# Binding a Bacteroidales sigma factor: the interface, edit by edit

The target is a sigma-70 family RNA polymerase sigma factor from Bacteroidales.

Target sequence: METATIEALQNGNHKAFEEVFLAYFDKVKCFLTGILRSESDAEELAQDIFVKLWMNHTSINPNKGFSFYLYTIARNTALNHLKHKLIEENLRKTFDDLDEGVDSSDEILYAKEIGLLVEMAVYRMPAQ

Starting binder, an 83-residue minibinder: MKEEEFIKEALKYIKKAIKKAEKKGKKEEAKELAEIYEKIKKSTNRPRAVFLAILLLMASGVDLKLAEKLYKLNRKYRKEKKQ

Predicted complex (target, then binder):
């Protein structure tokens, strides 16, 4: 991935984001599949990671390793996902409880975060 | 939900977004959305192309509610595909 493309991505260029997405999405998904051992979970987390990448495009440093930055985000997201899944598994075994309303607290918080991002793209919002 | 049904619904939302962008005078956003509309139809991985469209729609600022509806549709599709 060329430095000029990463510079354009940092500046919010939609075509640069598309290039990065097409170049890295499957690679990130494959990486996550190895960690999560679930292709569907990997797809879901890969999508969440690219939303986060877009939200934070101004924080990207085009003079540092973009691949390293991206995979660091992916690794940390995957490990956090596994940590929360383990906690939920132990609670479910204890109570034998089926909760259709909440698959994961992270999923609900992430949906709210995406909604906030969309509002910020249209209107200014307080940082809360 | 089957892939074909998902794609048909997603294209309906994107078409609405294009029309709304045109009505608001957002010509560049409308052009960008129209390009992704056609890319979805030609893509070998149409669900992936729809997700990219969601991100571009969110970035455009054309319609917050429409972007949220499309994102929820995408989540529903992914969860049902796990079955």
């Amino acid at each position: 991935m060329e430095t000029a493309t990463i510079e354009a991505l940092q500046n919010g260029n939609h075509k640069a984001f598309e290039e990065v997405f097409l170049a890295y999405f499957d690679k990130v998904k494959c990486f996550l599949t190895g960690i999560l051992r679930s292709e569907s979970d990997a797809e879901e987390l890969a999508q969440d990671i690219f939303v986060k990448l877009w939200m934070n495009h101004t924080s990207i440093n085009p003079n540092k390793g973009f691949s390293f930055y991206l995979y660091t985000i992916a690794r940390n997201t995957a490990l956090n996902h596994l940590k929360h899944k383990l906690i939920e598994e132990n609670l479910r075994k204890t109570f034998d409880d089926l909760d259709e309303g909440v698959d994961s607290s992270d999923e609900i918080l992430y949906a709210k975060e995406i909604g906030l991002l969309v509002e910020m793209a249209v209107y200014r919002m307080p940082a809360q | 939900m089957k892939e074909e049904e998902f794609i048909k619904e997603a294209l309906k939302y994107i078409k609405k977004a294009i029309k709304k962008a045109e009505k608001k005078g957002k010509k560049e956003e409308a052009k960008e959305l129209a390009e992704i509309y056609e890319k979805i139809k030609k893509s070998t991985n149409r669900p992936r192309a729809v997700f990219l469209a969601i991100l571009l729609l969110m970035a455009s600022g054309v319609d917050l509610k429409l972007a949220e509806k499309l994102y929820k549709l995408n989540r529903k599709y992914r969860k049902e595909k796990k079955q």

Every structure and every binding outcome described here is computed, not measured, so read them as model predictions and not as experimental findings.

## Helix 3: Phe51, Leu55 and Leu52

Does F51L hurt or help the binder's predicted binding to the target? Phe51 sits on the binder's helix 3, where its ring packs against the target's Phe21, Gln47 and Val51.

Result: Hurts, by a plain margin in the prediction, so the starting design stays the running best. The new Leu51 is not placed reliably enough to read its contacts. A likely reason is that leucine offers less surface than an aromatic ring to the same neighbors.

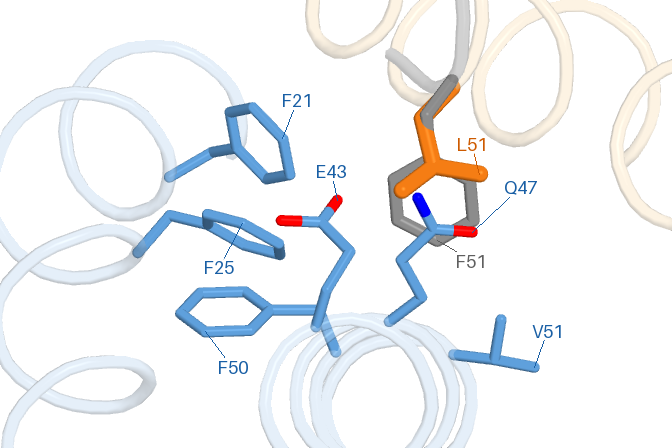
Close-up of F51L laid onto the earlier design's pose, old side chain gray, new one orange and target residues blue, including Phe21, Gln47 and Val51. In every panel, a dashed line is a polar contact in that particular model; the description keeps to bonds found in a majority of the models.

What happens to predicted binding if we go with L55W? Leu55, one turn further along helix 3, packs against the target's Phe17, Phe21 and Val51.

Result: It gets plainly weaker, according to the model, and the running best is unchanged. Trp55 has no trustworthy placement. Tryptophan is greasy too, so the trouble is perhaps its size: the space that holds a leucine may not admit so large a side chain.

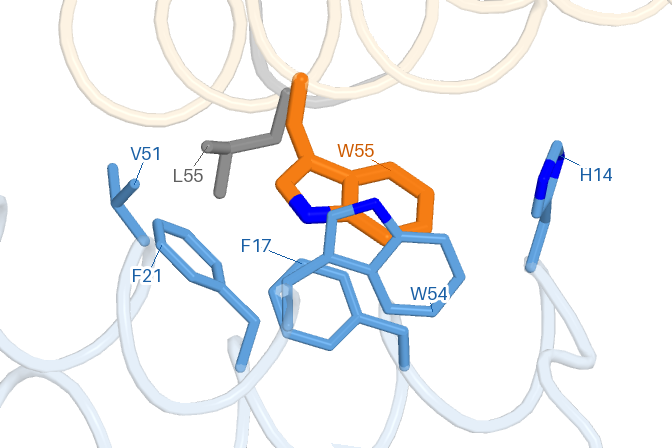
Close-up of L55W laid onto the earlier design's pose, with target residues His14, Phe17, Phe21, Val51 and Trp54.

In which direction does L52G shift predicted affinity for the target? Leu52, also on helix 3, packs on the target's Glu18 and Phe21.

Result: Downward; affinity is predicted to drop plainly, and the edit is not kept. The model is unsure of the local arrangement, but glycine has no side chain, so the packing that leucine supplied is probably gone.

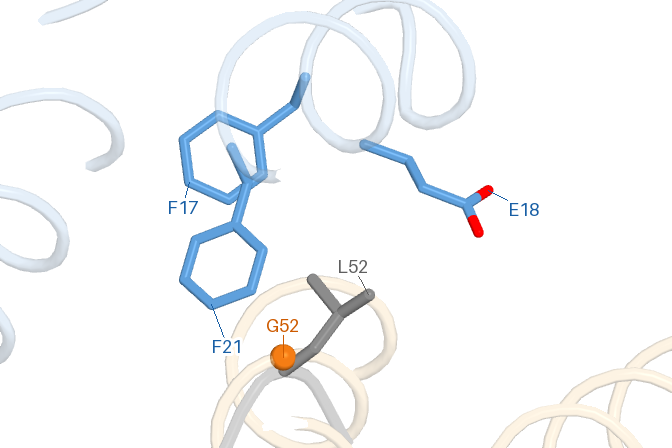
Close-up of L52G, with target residues Phe17, Glu18 and Phe21.

## Helix 2: Glu32

Does E32R help or hurt predicted binding? Glu32 lies on the binder's helix 2, where it hydrogen-bonds to the target's His14 and packs against it.

Result: Hurts, plainly, in the model's ranking, so Glu32 stays. Where Arg32 points is uncertain. The edit swaps a negative charge for a positive one, and the target's Lys15 is next to His14 in sequence, so charge repulsion is a plausible cause.

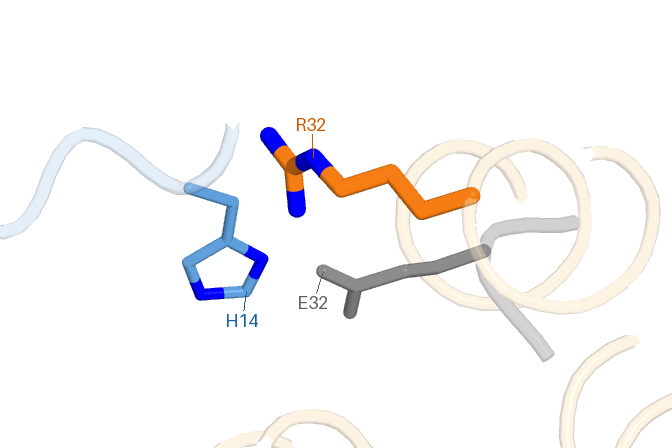
Close-up of E32R, with target residue His14.

## Helix 4: Leu64 and Tyr71

What happens to predicted binding if L64F and Y71W are made together? Both positions are on the binder's helix 4. Leu64 has no lasting contact with the target, while Tyr71 only grazes the target's Asp48.

Result: Nothing much; it is predicted to be roughly unchanged, and the running best stands. Neither new side chain is confidently placed. Little contact was at stake at either position, which fits the small effect, though opposing effects of the two edits could also cancel.

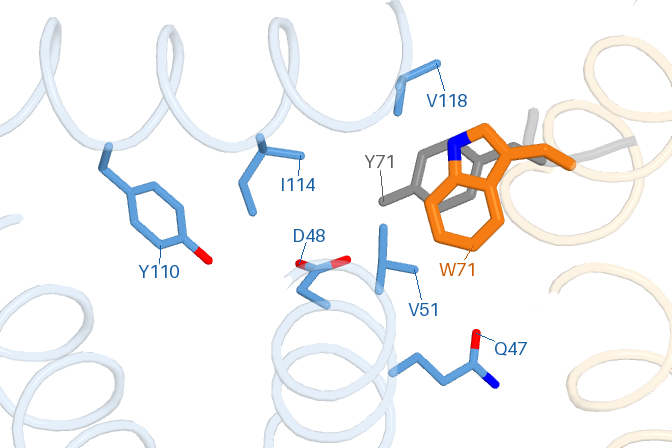
Close-up of Y71W, with target residues Gln47, Asp48, Val51, Tyr110, Ile114 and Val118.

Which way does L64M alone shift predicted affinity? The old residue is the same Leu64, without a steady partner on the target.

Result: Neither direction; affinity is predicted to stay about the same, and Leu64 is retained. Met64 makes no steady contact either. One greasy side chain replaces another of similar size, so a small effect is unsurprising.

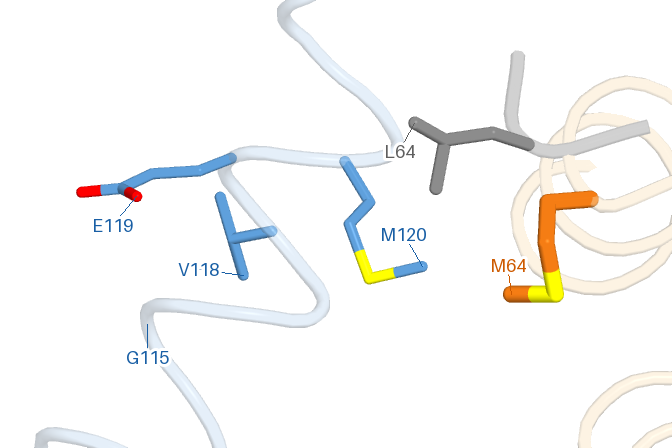
Close-up of L64M, with target residues Gly115, Val118, Glu119 and Met120.

## Helix 3 again, with partners on helices 2 and 4

Does L55V hurt or help predicted binding? Leu55 still packs on the target's Phe17, Phe21 and Val51, and this edit trims it slightly.

Result: Hurts, plainly, by the model's estimate, and the running best holds. Val55 cannot be placed with confidence. Valine is greasy but shorter, so it may fill the space less well, just as tryptophan may overfill it.

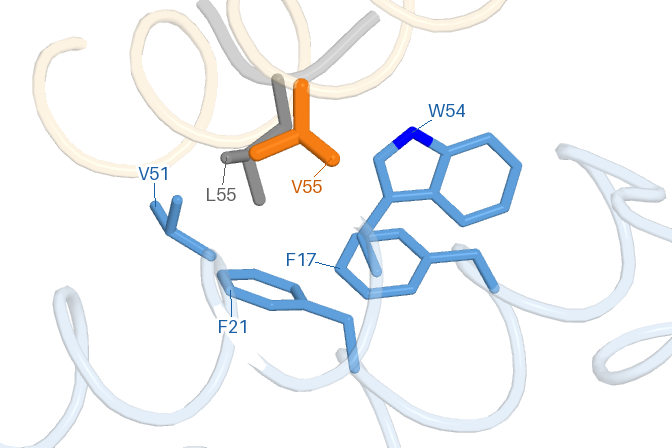
Close-up of L55V, with target residues Phe17, Phe21, Val51 and Trp54.

What if we go with L52I and Y71F in one variant? Leu52 packs on the target's Glu18 and Phe21; Tyr71, over on helix 4, only grazes Asp48.

Result: Binding is predicted to get plainly weaker, and neither edit is carried forward. Both new side chains are uncertain in the model. Isoleucine is as greasy as leucine but shaped differently, which may matter against Phe21, yet this pair cannot show which edit is responsible.

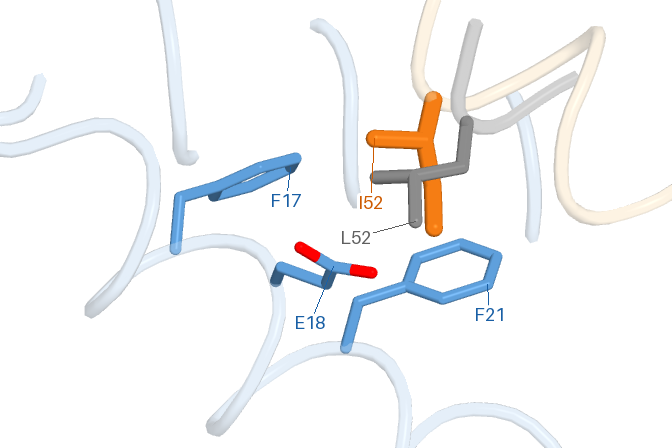
Close-up of L52I, with target residues Phe17, Glu18 and Phe21.

In which direction do E35Q and R48V, made together, shift predicted affinity? Glu35 on helix 2 forms a salt bridge with the target's Lys15. Arg48 on helix 3 forms salt bridges with Asp26 and Glu43 and packs on Phe21 and Phe25, despite lying near the like-charged Lys29.

Result: Downward; a plain drop is predicted, and both original residues stay. The new contacts are unresolved. Both edits remove a charge that faced an opposite one, which probably costs binding, but the share of each is unknown.

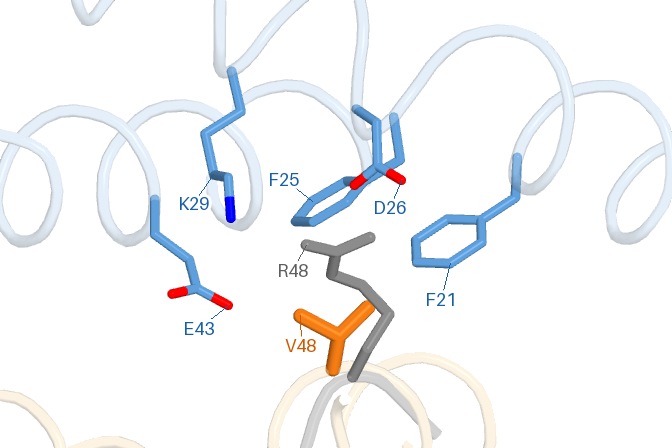
Close-up of R48V, with target residues Phe21, Phe25, Asp26, Lys29 and Glu43.

## Ile36 on helix 2 and Tyr71 on helix 4

Does the pair I36L and Y71F help or hurt predicted binding? Ile36 has no steady contact with the target, and Tyr71 has only its faint touch on Asp48.

Result: Helps, by a large predicted margin, and this variant becomes the running best. Phe71 now packs on the target's Val51, while Leu36 still has no steady target contact. Nearby, Leu55 gains a backbone hydrogen bond to Trp54 but loses its packing on Val51, and Leu56 packs on Trp54. Losing tyrosine's hydroxyl may suit greasy Val51, but these contacts hardly account for so large a gain, and the two edits are not separated.

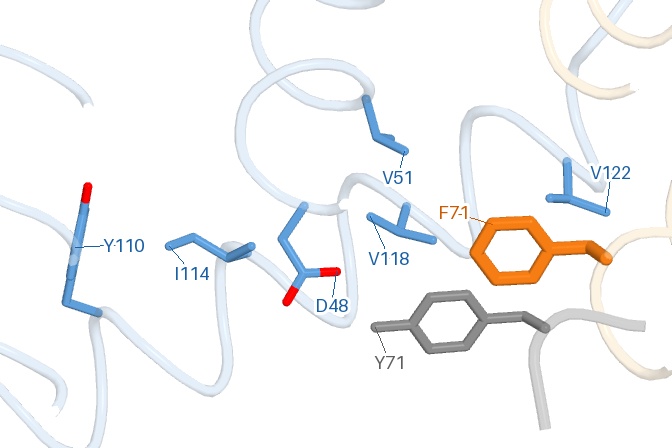
Close-up of Y71F, with target residues Asp48, Val51, Tyr110, Ile114, Val118 and Val122.

## The loop at Gly61, and helix 1

What happens to predicted binding with G61I? Gly61 sits in the loop between helices 3 and 4 and has no steady target contact.

Result: It gets much weaker in the prediction, and Gly61 stays. Ile61 touches nothing steadily either, but the whole pose shifts. Leu55 regains Val51, while Glu32 loses packing on His14, Phe51 on Phe25 and Leu56 on Trp54. A bulky residue in place of glycine may disturb how the helices are held.

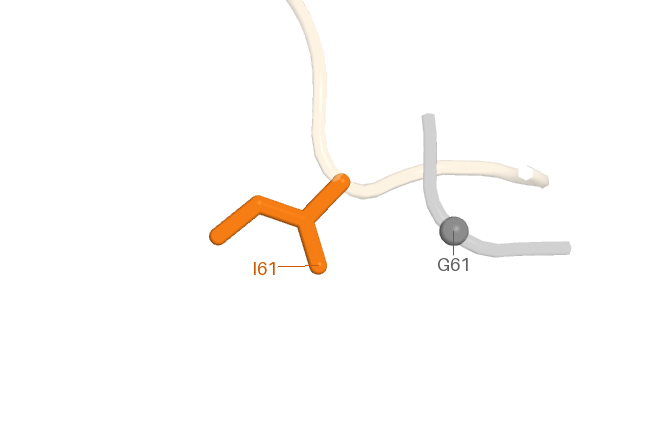
Close-up of G61I with the old binder laid onto the new pose; no target residue is close enough to be drawn.

Which way does I18A shift predicted affinity? Ile18 is on the binder's helix 1, with no steady target contact.

Result: Downward; a large drop is predicted, and the running best is unchanged. Ala18 does not touch the target, yet the pose shifts again: Glu32 loses its contacts with His14 and Glu35 its salt bridge with Lys15. New packing by Leu55 on Phe21 and Val51, and by Arg78 on Glu43, does not make up for it. Alanine is much smaller, so the binder's own packing may be weakened.

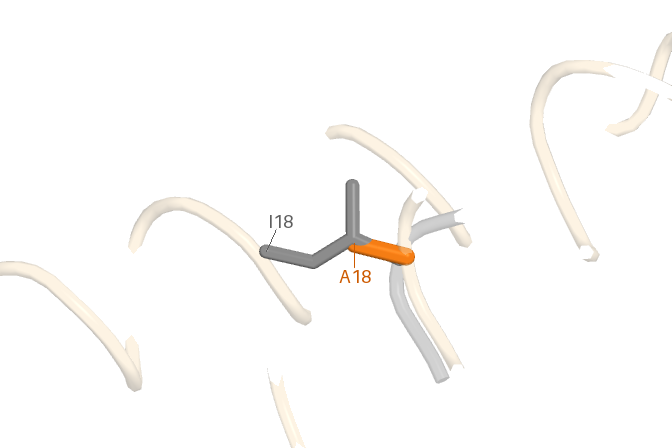
Close-up of I18A with the old binder laid onto the new pose; no target residue is close enough to be drawn.

## Lys82 at the end of helix 4

Does K82R help or hurt predicted binding? Lys82, on helix 4, packs on the target's Ser40 and forms salt bridges with Asp41 and Glu44.

Result: Neither; the two are predicted to be about equal, and Lys82 stays. Arg82 keeps all of those contacts, as expected when one positive side chain replaces another.

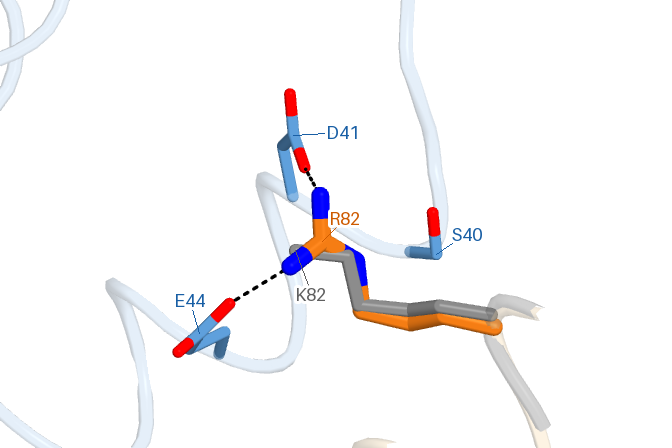
Close-up of K82R, with target residues Ser40, Asp41 and Glu44.

## Helix 3 once more: Met58, Leu55 and Leu52

What happens to predicted binding if we go with M58I? In the running best, Met58 on helix 3 has no steady target contact.

Result: Nothing really; the model ranks it about the same, and Met58 remains. Ile58 comes only just within reach of the target's Met55. One greasy residue replaces another where little is being touched.

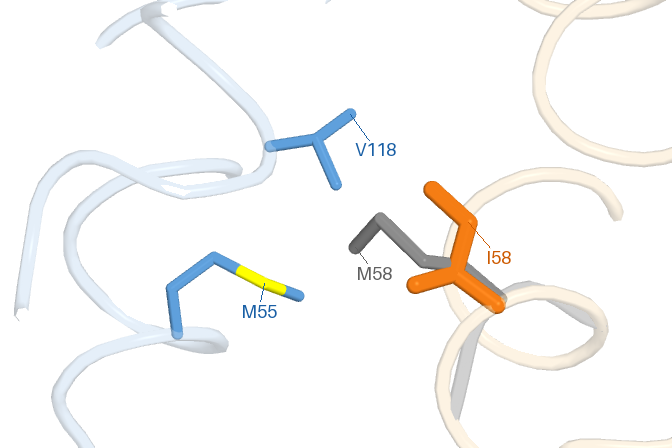
Close-up of M58I with the old binder laid onto the new pose, with target residues Met55 and Val118.

In which direction do L55K and L64I together shift predicted affinity? Leu55 now packs on the target's Phe17 and makes a backbone hydrogen bond to Trp54; Leu64 lightly touches Ala127.

Result: Downward, with a large predicted loss, so both leucines stay. Neither new side chain is reliably placed. Lysine puts a charge among greasy target residues, the likelier problem, although L64I is not tested alone.

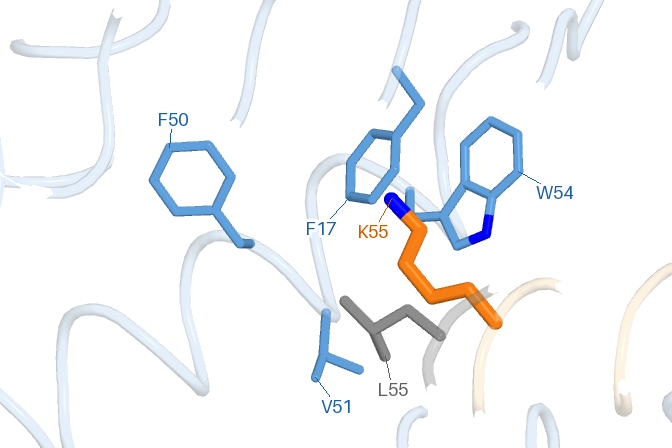
Close-up of L55K laid onto the earlier design's pose, with target residues Phe17, Phe50, Val51 and Trp54.

Does L52H hurt or help predicted binding? Leu52 on helix 3 packs on the target's Phe17, Glu18 and Phe21 in the running best.

Result: Helps, plainly, in the prediction, and the variant becomes the running best. His52 hydrogen-bonds to Glu18 and packs on Glu18, Phe21 and Leu22. Elsewhere, Glu32 takes over the salt bridge with Lys15 from Glu35, Leu55 packs on Phe21 and Met58 on Val51. Histidine is both polar and aromatic, which probably suits a spot where an acid sits beside greasy residues.

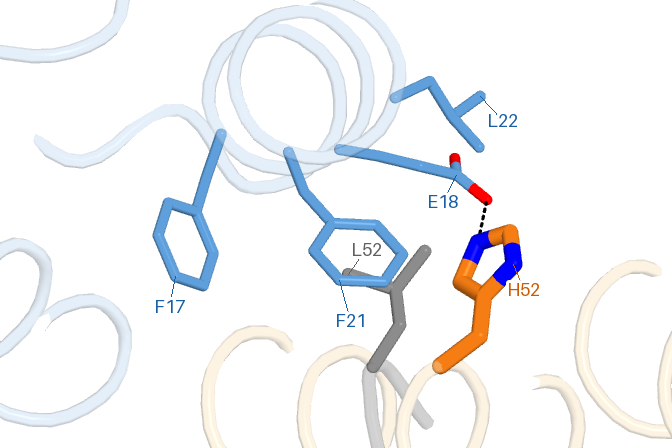
Close-up of L52H, with target residues Phe17, Glu18, Phe21 and Leu22.

## The whole interface

The best design overall carries I36L, Y71F and L52H, and is predicted to bind far better than the starting design.

Final binder: MKEEEFIKEALKYIKKAIKKAEKKGKKEEAKELAELYEKIKKSTNRPRAVFHAILLLMASGVDLKLAEKLFKLNRKYRKEKKQ

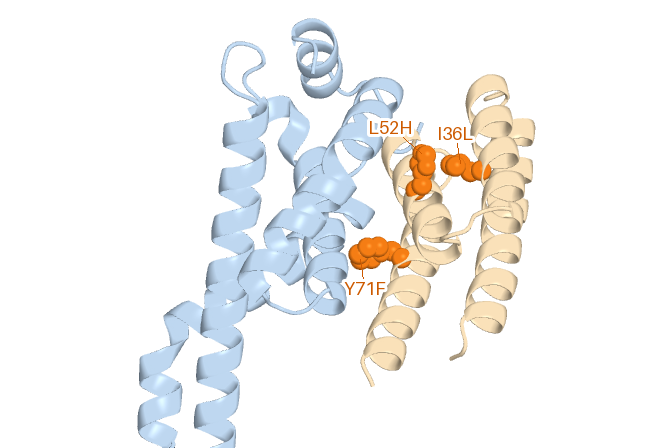
The whole final complex, target pale blue and binder pale orange, with the side chains that differ from the start as orange spheres.

What does this target want from a binder? The predictions favor a greasy core on helix 3: Phe at 51, and Leu at 55, where larger and smaller greasy residues both rank worse and a lysine-containing pair ranks far worse. Position 52 favors histidine, which can meet Glu18 and Phe21 together; glycine ranks worse, as does isoleucine in a pair.

Around that core, charges should oppose the target's. An acid at 32 suits His14 and Lys15, and a positive residue at 82, lysine or arginine, suits Asp41 and Glu44. Arg48 faces Asp26 and Glu43, and is probably worth keeping, though its removal is tested only alongside E35Q.

Phe71 belongs to the variant with the largest predicted gain, but its own share is unknown: it came with I36L there, and with L52I in a variant that ranks worse. Positions 58 and 64 tolerate the single greasy swaps tried. Finally, the predictions advise against disturbing Gly61 or Ile18: neither touches the target steadily, yet changing either shifts the pose and costs a great deal of predicted affinity.